Self-test: which mutations help an antibody grip a leucine-rich repeat protein?

The target is a leucine-rich repeat containing protein from Hydroidolina, and the sequence below may be one domain of it. The binder is an antibody Fv, a VH and a VL domain, each numbered sequentially along its own chain.

Target sequence: MSIFAGLDDSSGSNIDFSLSLSYQGLNEIPEDVIKKHSKQTTSLDLSYNIFKCLISLRQFDQLHTVILDHNALDEHFCFPGKFPAIKLLSVNGNKIANLSVFVNRMSQDLPNLTFLSMMKNDAAPSYFNGGTKSQNEDYRSYVISHFPKLRNLDGWPILDGEREQAYRLYGKRWKIKKRTASSYT

Starting design: VH: QVQLVQSGAEVKKPGASVKLSCKASGFSFANSYISWVRQAPGQGLEWMGEISPHSGKTNYAQKFQGRVTITADTSTSTAYMELSSLRSEDTAVYYCARTFVIKFLSLGSQTLRRLSSWGQGTLVTVSS VL: DIQMTQSPSSLSASVGDKVTITCHASQGIRKLLAWYQQKPGKAPKPLIYAARFLKSGVPSRFSGGGSGADYTLTISSLQPEDFATYYCQQSASSLLTFGQGTKVEIK

Folding the sequences together gives this model.
């Protein structure tokens, strides 16, 4: 069931406004759409376009949900600033190849993210791209360690024990690496 | 600079078929929607149908169901419309147009379609 | 099918006049309506979407309004380049339909 809301609520009692521009061949959002809709849009579907950067989102200050499935995004894209209200990001079927670059940038841009889907990217080993169960588990732990409020990854719930293990594995690993580099220099 | 360039004028006899082409440039044809619209001399616009080139899925106006076939070739960025069993009242200018789709998702779900960029038109004359 | 009826079918006006064109749908269409301008020998071009929103580059003298089944296109001060035929189009159904057109002629 879609999480988007209707256009014609003239009463303003529910302002959950969902907009889809899927299958438009876009690399940016048209200015007339931004001018008319950006300030009330809470859920934005840009799937099946050719986006490489998100500068068009700078005027969308009410976003909670962003769908960018099947675009041309690599690991170097970023949001035009911090979006602490975004709870859901979907980037399935893009060209994200370097997990650490992507995760470090997105956790800074989207500090309160609760749902992430990035299936069918080289950075996300799974059944869909020939990844092993062990590779998927390592990938999940790494992602979980960077998103403190994440509750769902690739459609599967994150359990409290899973989060505790992710923090232990990657929080301690980071601290150990930083301390070691300091000692030598 | 979105462009839709259509094939040239055609003269056909009643009962024949015609297949028109529409070559797209300046946008991602595969990730788009293409509509066909016709206009008889001195008359208004008549939407015939659309195609999603990525999936090949089509949607036809009831009036043309069974006579119209819309196809797409993503390797050449070209849409096609074939109209069969031609009659004199099929004499018209036939346009292709890129369809800009805005979906407003709610309890009742709403979709706005706007025919944003149009080809130059192709005259088809059906005469005995 | 949702039938769209425009009125008037034609009108004569002078430069500077206010022109109003109406479009009636056979049922409510929830503001899912666009307006197009067509000049002789040319393809139509979009003016307005969702009943009231101007497409980029369309002069502000054009405006749209209405709700339910009844919609309007207004040109507040007609210019020489506005002499054309205007069409409404609904998308409330998956089967798109146009109004029959309103020809705006110079007097």
């Amino acid at each position: 069931m879609s999480i988007f809301a209707g256009l014609d609520d003239s009463s303003g009692s529910n302002i959950d406004f969902s907009l889809s521009l899927s299958y438009q061949g876009l690399n940016e959002i048209p200015e007339d759409v931004i001018k008319k809709h950006s300030k009330q849009t809470t859920s934005l579907d840009l799937s099946y376009n050719i986006f490489k950067c998100l500068i068009s989102l700078r005027q969308f200050d009410q976003l909670h949900t962003v769908i960018l499935d099947h675009n041309a995004l690599d690991e170097h894209f970023c949001f035009p600033g911090k979006f602490p209200a975004i709870k859901l990001l979907s980037v399935n079927g893009n060209k994200i190849a370097n997990l650490s670059v992507f995760v470090n940038r997105m956790s800074q841009d989207l500090p309160n993210l609760t749902f992430l889907s990035m299936m069918k990217n080289d950075a996300a080993p799974s059944y869909f791209n020939g990844g092993t169960k062990s590779q998927n588990e390592d990938y999940r732990s790494y992602v979980i360690s960077h998103f403190p409020k994440l509750r769902n990854l690739d459609g599967w719930p994150i359990l409290d024990g899973e989060r505790e293990q992710a923090y232990r594995l990657y929080g301690k690993r980071w601290k150990i690496k930083k301390r070691t580099a300091s000692s030598y220099t | 600079q979105v462009q839709l360039v259509q094939s040239g004028a055609e003269v056909k006899k009643p009962g024949a078929s015609v297949k028109l082409s529409c070559k797209a440039s300046g946008f991602s044809f595969a990730n788009s929607y293409i509509s066909w619209v016709r206009q008889a001399p001195g008359q208004g616009l008549e939407w015939m149908g659309e195609i999603s080139p990525h999936s090949g899925k089509t949607n036809y106006a009831q009036k043309f169901q069974g006579r119209v076939t819309i196809t797409a070739d993503t390797s050449t960025s070209t849409a096609y419309m074939e109209l069969s069993s031609l009659r004199s009242e099929d004499t018209a200018v036939y346009y292709c147009a890129r369809t800009f789709v805005i979906k407003f998702l709610s309890l009742g779900s709403q979709t706005l379609r706007r025919l944003s960029s149009w080809g130059q038109g192709t005259l088809v004359t059906v005469s005995s | 099918d949702i039938q769209m009826t425009q009125s008037p079918s034609s009108l004569s006006a002078s430069v500077g006049d206010k022109v109003t064109i109406t479009c009636h749908a056979s049922q409510g269409i929830r503001k899912l309506l666009a307006w197009y301008q067509q000049k002789p020998g040319k393809a139509p071009k979009p003016l307005i979407y969702a009943a009231r929103f101007l497409k980029s580059g369309v002069p502000s003298r054009f405006s749209g309004g209405g709700s339910g089944a009844d919609y309007t296109l207004t040109i507040s001060s007609l210019q020489p380049e506005d002499f054309a035929t205007y069409y409404c189009q609904q998308s409330a159904s998956s089967l798109l339909t146009f109004g029959q057109g309103t020809k705006v002629e110079i007097k």

The site lies near the target's N-terminus. It combines a strand (F17 to S20), helix residues (I3, F4, D32, V33, K36, H37) and loops that include L21, Y23, Q24, G25, P30, Y48 and I50. Much of it is nonpolar, with polar backbone and a few charges at its edges. Every structure and every outcome here comes from computation, not from an experiment, so whether any of these antibodies really binds is unknown. The model cannot place the starting design reliably, so its contacts cannot be read. That design is the first template; a mutant replaces it only if predicted to bind better.

Is binding better after VH S32Y + F104L, or not? S32 sits in CDR-H1 and F104 in CDR-H3, and neither has a readable contact in the template.
Prediction: Not. It's worse, and the template stays. The mutant has no reliable placement either, so the contacts offer no explanation.

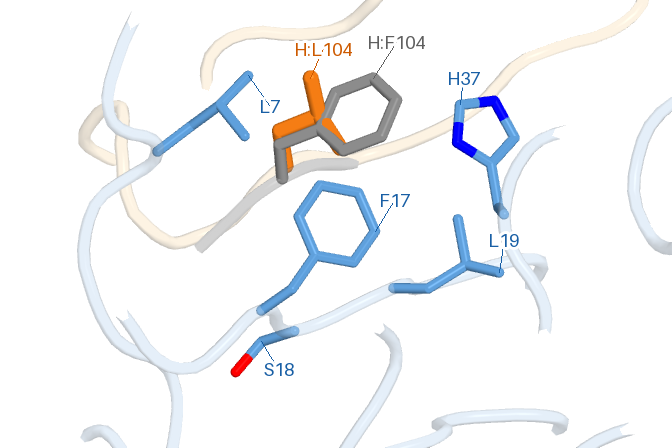
Close-up of VH F104L, with the old side chain in gray, the new one in orange and target residues including F17, L19 and H37 in blue. In every panel, a dashed line is a polar contact in that particular model; the discussion ignores those that don't recur across predictions.

Gain, loss or no change from VH Y33K + K103I? Y33 is in CDR-H1 and K103 in CDR-H3; again the template shows no readable contacts.
Prediction: Loss. The template stays. With the mutant also unplaced, the cause remains open.

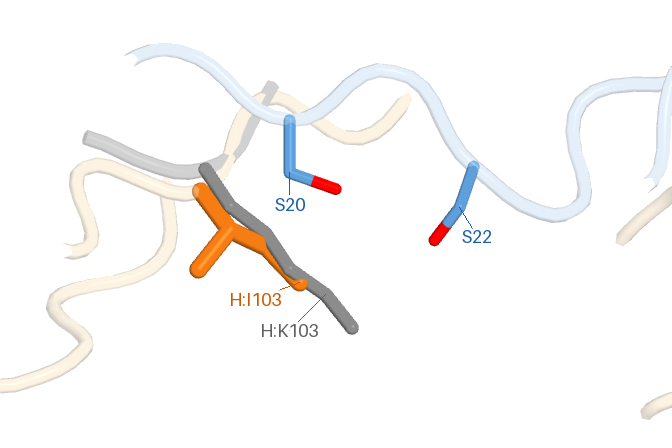
Close-up of VH K103I with the target's S20 and S22.

True or false: VH S32W + H54V + V101N strengthens binding to the target. These mutations fall in CDR-H1, CDR-H2 and CDR-H3, in that order, and none of the old residues has a contact that can be read.
Prediction: False; binding gets weaker, and the template is kept. No contacts can be read for the new residues, and the three mutations cannot be separated.

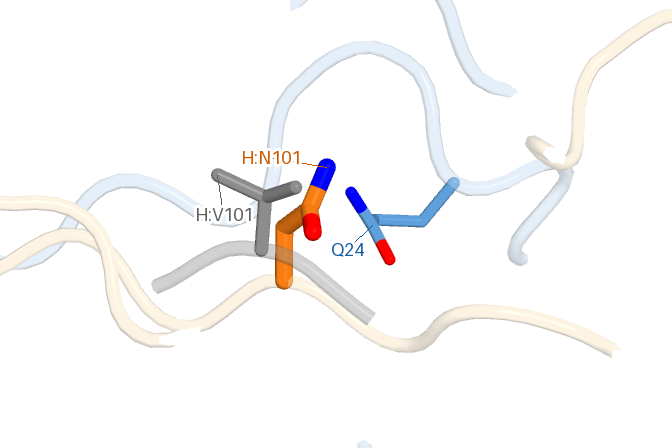
Close-up of VH V101N with the target's Q24.

Is the VH L105K mutant worth pursuing for binding? L105 is in CDR-H3, with no readable contact beforehand.
Prediction: Yes, it binds better, and K105 joins the template. A backbone-to-backbone hydrogen bond now links K105 to the target's S18. Either side chain could allow that bond, so the benefit probably lies in trading an oily side chain for a charged one that tolerates water and polar neighbors.

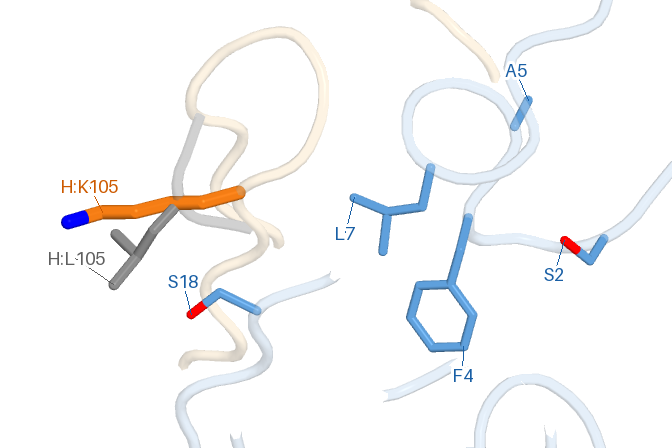
Close-up of VH L105K with target residues including F4, L7 and S18.

Can VH K105L + VL S94D out-bind the template? K105 holds that backbone bond to the target's S18, while S94, in CDR-L3, touches nothing consistently.
Prediction: No, it falls short, and K105 stays. L105 keeps the backbone bond and also lies against the target's S18 and S20, while D94 still finds no partner. The whole placement shifts. Leucine against two serines is probably a poor match in polarity, though S94D may contribute.

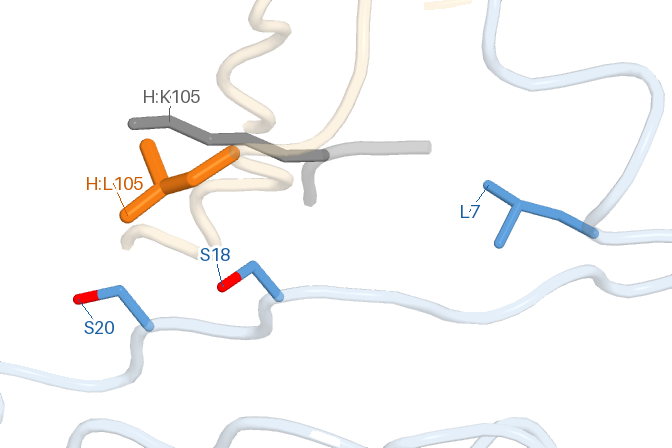
Close-up of VH K105L with the target's L7, S18 and S20.

Is it correct to say that the VH I102G mutant outperforms the template in binding the target? I102, in CDR-H3, rests against the target's L21.
Prediction: Incorrect; it underperforms by a wide margin, and I102 stays. The reliable placement disappears. Only one residue changes here, so the loss belongs to it: glycine has no side chain to offer L21, which likely removes a nonpolar anchor.

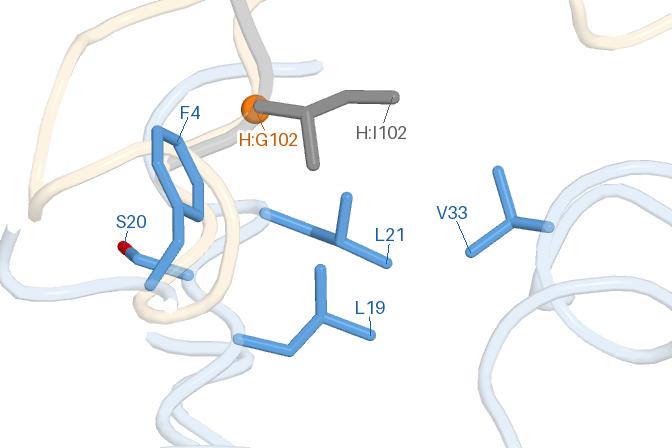
Close-up of VH I102G with target residues including L19, L21 and V33.

Is binding better after VH S32R + R98P + F104D, or not? S32 just grazes the target's Y23. In CDR-H3, the R98 side chain hydrogen-bonds to the backbone of the target's Q24, and F104 lies against the target's L7 and L19.
Prediction: Not. It's much worse, and the template holds. No placement survives. Proline cannot replace arginine's side-chain hydrogen bond, and aspartate brings charge to a nonpolar spot; either could be responsible, and nothing here separates them.

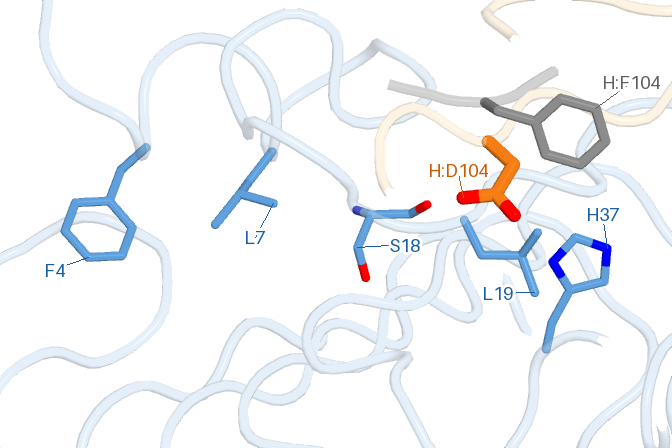
Close-up of VH F104D with target residues including F4, L7, L19 and H37.

Gain, loss or no change from VH F100Y + I102Y + VL R52L? F100 covers the target's Q24, L26 and P30, and I102 meets the target's L21. R52, in CDR-L2, has no lasting contact.
Prediction: Loss, and a large one; the template is unchanged. The placement is lost again. Tyrosine's added polarity may suit these nonpolar neighbors poorly, but the three mutations arrive together.

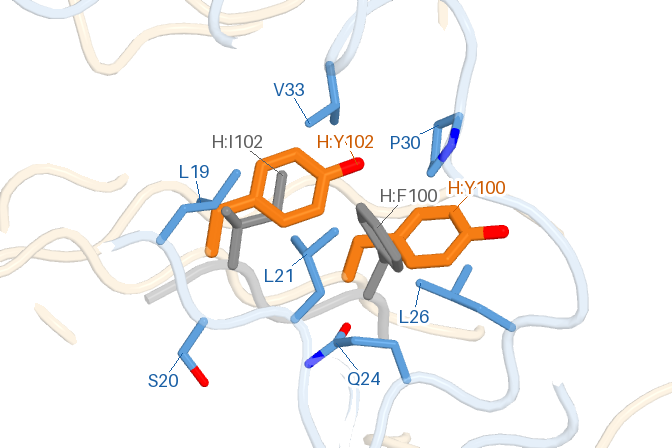
Close-up of VH F100Y and I102Y with target residues including L21, L26, P30 and V33.

True or false: VH S28A + V101I strengthens binding to the target. S28, in CDR-H1, only brushes the target's G25. V101, in CDR-H3, uses its backbone to hydrogen-bond to the target's Q24.
Prediction: True, binding improves, and A28 and I101 enter the template. A28 now nestles against the target's G25 and I50, and I101 keeps the backbone bond. Elsewhere, the VL Y49 side chain gains a hydrogen bond to the backbone of the target's D32. Nonpolar alanine probably suits I50 better than serine does, though the credit is shared.

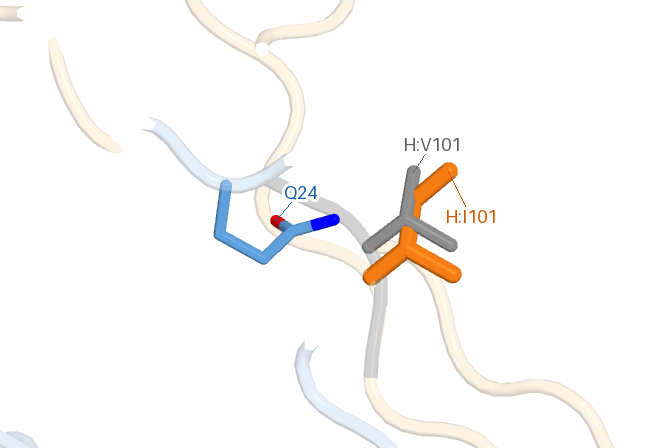
Close-up of VH V101I with the target's Q24.

Is the VH H54Y + S106G + VL R52K mutant worth pursuing for binding? H54, in CDR-H2, lies against the target's Y23; S106, in CDR-H3, lightly meets the target's D16 and F17; VL R52 has no lasting contact.
Prediction: No, it binds worse, and all three old residues stay. Y54 reaches both Y23 and Y48 of the target, G106 stays lightly in touch with I15, D16 and F17, and K52 remains idle. VH N31 loses its contact with Y23, but the contacts do not clearly account for the result.

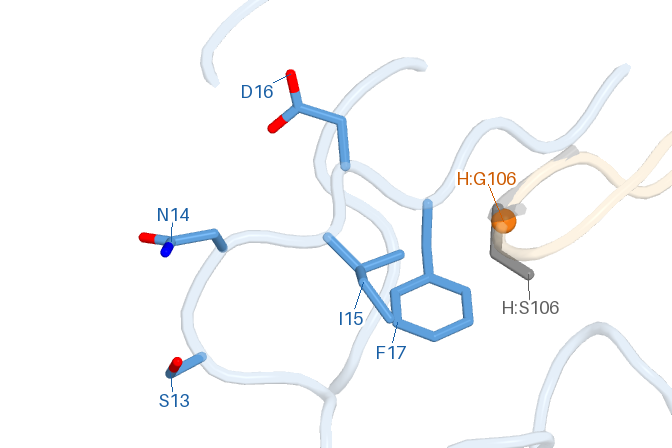
Close-up of VH S106G with target residues including I15, D16 and F17.

Can VH A28I + Y33K + K103N out-bind the template? A28 sits against the target's G25 and I50, Y33 lightly touches the target's Y23 and Q24, and K103 shares a backbone-to-backbone hydrogen bond with the target's S20.
Prediction: No, it falls far short, and the template stands. The mutant has no reliable placement. Swapping aromatic Y33 for a charged lysine beside Y23 may hurt, but the other two mutations could matter as much.

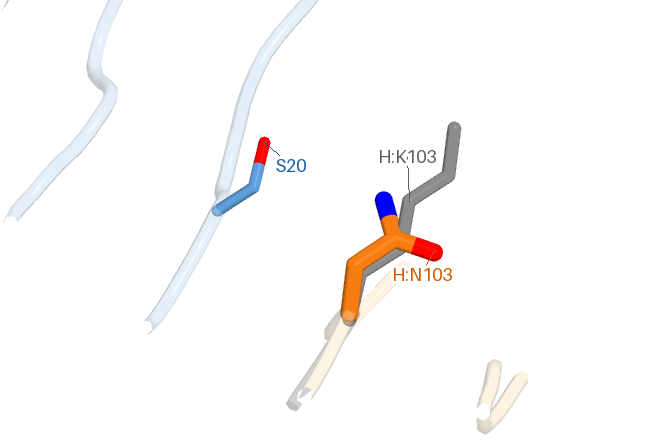
Close-up of VH K103N with the target's S20.

Is it correct to say that the VH N31L + S106G + Q110L mutant outperforms the template in binding the target? N31, in CDR-H1, meets the target's Y23 and Y48 and makes backbone-to-backbone hydrogen bonds with Q24 and G25. S106 lightly touches the target's D16 and F17, and Q110, late in CDR-H3, touches nothing lasting.
Prediction: Correct; it outperforms the template, which now takes on L31, G106 and L110. L31 keeps its old contacts and adds the target's N49. L110 settles against the target's I3 and F4, and G106 still makes only light contact. VL F53 gains the target's H37, while VL S56 loses a hydrogen bond to D32's backbone. New nonpolar contact by L110 likely helps, though no mutation is isolated.

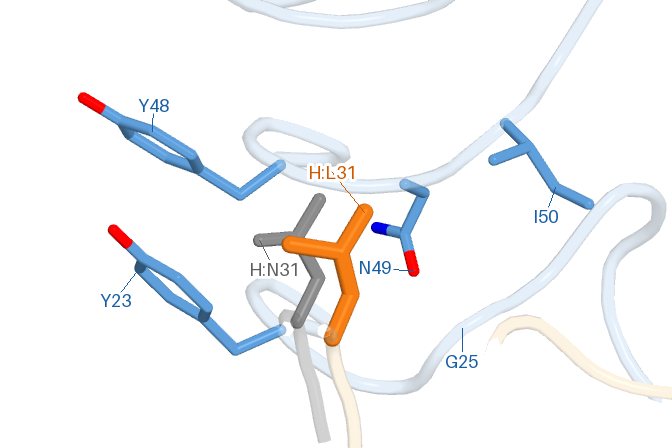
Close-up of VH N31L with target residues including Y23, Y48 and N49.

Is binding better after VH F100Q + VL L54V, or not? F100 lies against the target's L21, Q24, L26, P30 and V33; L54, in CDR-L2, lightly touches the target's D32 and K36.
Prediction: Not. It's worse, and F100 and L54 stay. Q100 keeps only slight contact with Q24 and P30, and V54 only with K36. A salt bridge from VL R52 to the target's D8 also goes. Polar glutamine is probably a weak substitute for phenylalanine in a nonpolar pocket.

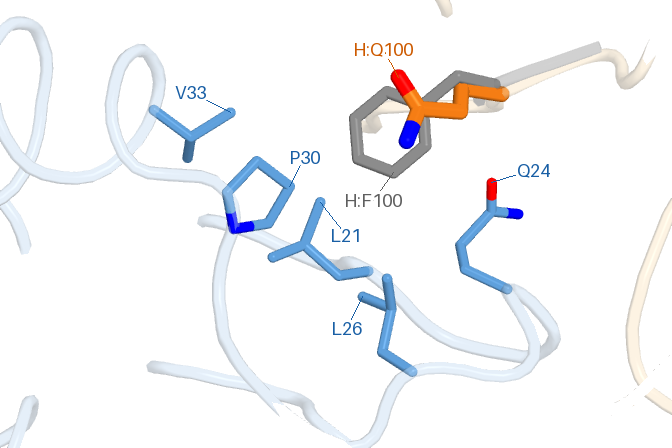
Close-up of VH F100Q with target residues including L21, L26, P30 and V33.

Gain, loss or no change from VH F104W + VL L32M + L54F? F104 rests among the target's I3, F4, F17, L19 and H37. L32, in CDR-L1, grazes the target's F4, and L54 lightly touches D32 and K36.
Prediction: Loss. The template stays. W104 keeps its neighbors except I3, M32 loses touch with the target, and F54 keeps only D32. Contacts by VH A28, VH F100 and VL K31 also drop out. Tryptophan's extra bulk may disturb the fit, but the VL mutations cloud the picture.

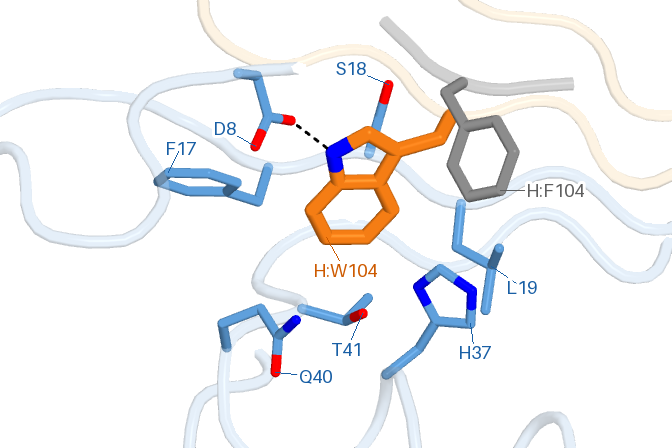
Close-up of VH F104W with target residues including F17, L19 and H37.

True or false: VH F104M + VL K55L strengthens binding to the target. F104 has the same five neighbors as before, and K55, in CDR-L2, slightly touches the target's D32.
Prediction: True, binding improves, and M104 and L55 join the template. M104 holds on to F4, F17, L19 and H37, and L55 still only grazes D32. The VL S56 side chain regains its hydrogen bond to D32's backbone. Methionine is nonpolar and flexible, which probably suits this pocket, though K55L may share the credit.

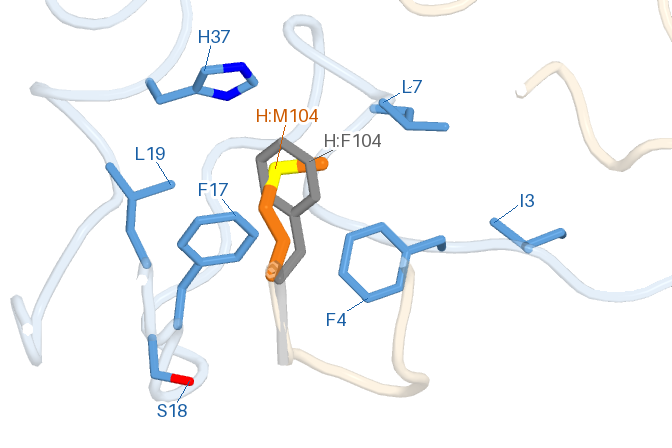
Close-up of VH F104M with target residues including F4, F17, L19 and H37.

Is the VH R114W + VL R52H + F53L mutant worth pursuing for binding? R114, in CDR-H3, forms a salt bridge with the target's D32. In CDR-L2, the R52 side chain hydrogen-bonds to the backbone of the target's L7, and F53 lies against L7, K36 and H37.
Prediction: Yes, it binds better, and W114, H52 and L53 enter the template. W114 has no lasting contact, H52 grazes the target's F4, and L53 rests against F4 and K36. VH I102 gains L19, the VL L54 backbone hydrogen-bonds to K36, and VL L55 now lies against D32. VH F100 gives up L26 and V33, and VL Y49 its packing against D32. With a salt bridge lost, the contacts do not plainly explain the gain.

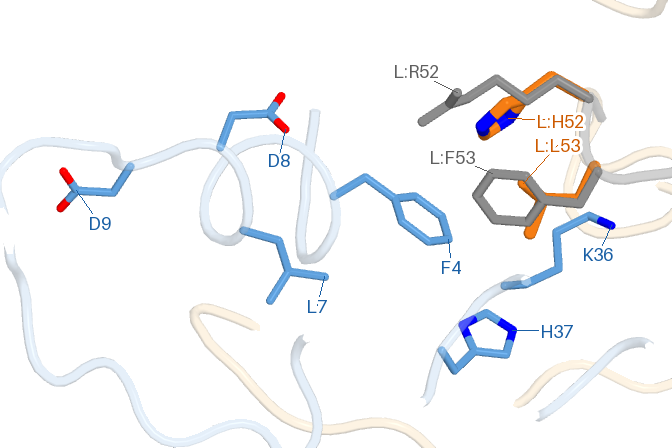
Close-up of VL F53L and R52H with target residues including F4, L7, K36 and H37.

Can VH R98K + I101L + VL L53F out-bind the template? The R98 side chain hydrogen-bonds to the backbone of the target's Q24, I101 bonds to Q24 through its own backbone, and L53 lies against F4 and K36.
Prediction: No, it falls short, and the template stays. K98 keeps the old bond and adds one to Q24's side chain, L101 keeps its backbone bond, and F53 turns to L7, K36 and H37. Several contacts appear elsewhere, though VH M104 loses F4. Added contacts do not bring better predicted binding here, and they do not show why.

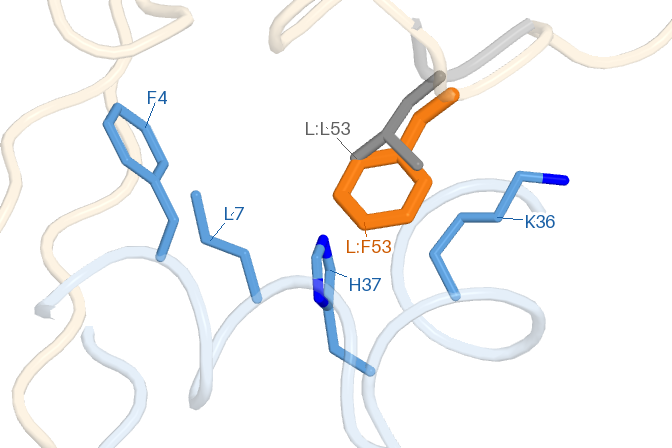
Close-up of VL L53F with the target's F4, L7, K36 and H37.

The best design overall is therefore the mutant that brought in VH R114W with VL R52H + F53L. It is predicted to bind far better than the starting design, and its placement is now reliable.

Final design: VH: QVQLVQSGAEVKKPGASVKLSCKASGFAFALSYISWVRQAPGQGLEWMGEISPHSGKTNYAQKFQGRVTITADTSTSTAYMELSSLRSEDTAVYYCARTFIIKMKGLGSLTLRWLSSWGQGTLVTVSS VL: DIQMTQSPSSLSASVGDKVTITCHASQGIRKLLAWYQQKPGKAPKPLIYAAHLLLSGVPSRFSGGGSGADYTLTISSLQPEDFATYYCQQSASSLLTFGQGTKVEIK

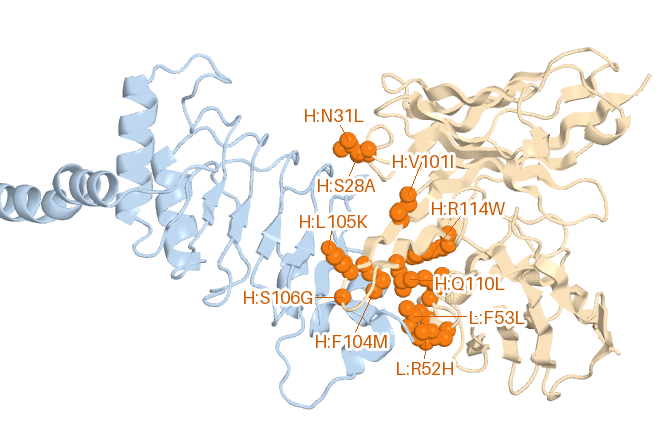
The whole final complex, with the target in pale blue, the binder in pale orange and the side chains that differ from the start as orange spheres.

What does this target want from a binder? The predictions favor a CDR-H3 that supplies nonpolar side chains and backbone hydrogen bonds together. I102, against the target's L19 and L21, is the clearest case, since glycine alone there costs a great deal. F100 belongs against L21, Q24 and P30; tyrosine and glutamine both appear in losing mutants. At 104, flexible, nonpolar methionine is favored among F4, F17, L19 and H37, while leucine, aspartate and tryptophan all appear in losing company. L110 adds contact with I3 and F4.

Around these, the backbones of I101, K103 and K105 bond to Q24, S20 and S18, and the R98 side chain bonds to Q24's backbone. Lysine is preferred over leucine at 105, on the strength of a single-mutation test.

In CDR-H1, small A28 fits G25 and I50, L31 suits Y23, Y48 and N49, and aromatic Y33 is worth keeping, since both mutants with lysine there lose. In CDR-L2, L53 meets F4 and K36, L54 and S56 hydrogen-bond to K36 and D32, and L55 lies against D32.

The predictions advise against removing the side chain at 102, and they give reason for caution about charge or added polarity in the nonpolar pockets and about extra bulk at 104. Most of these lessons come from mutations made together, so they are leads to test one at a time.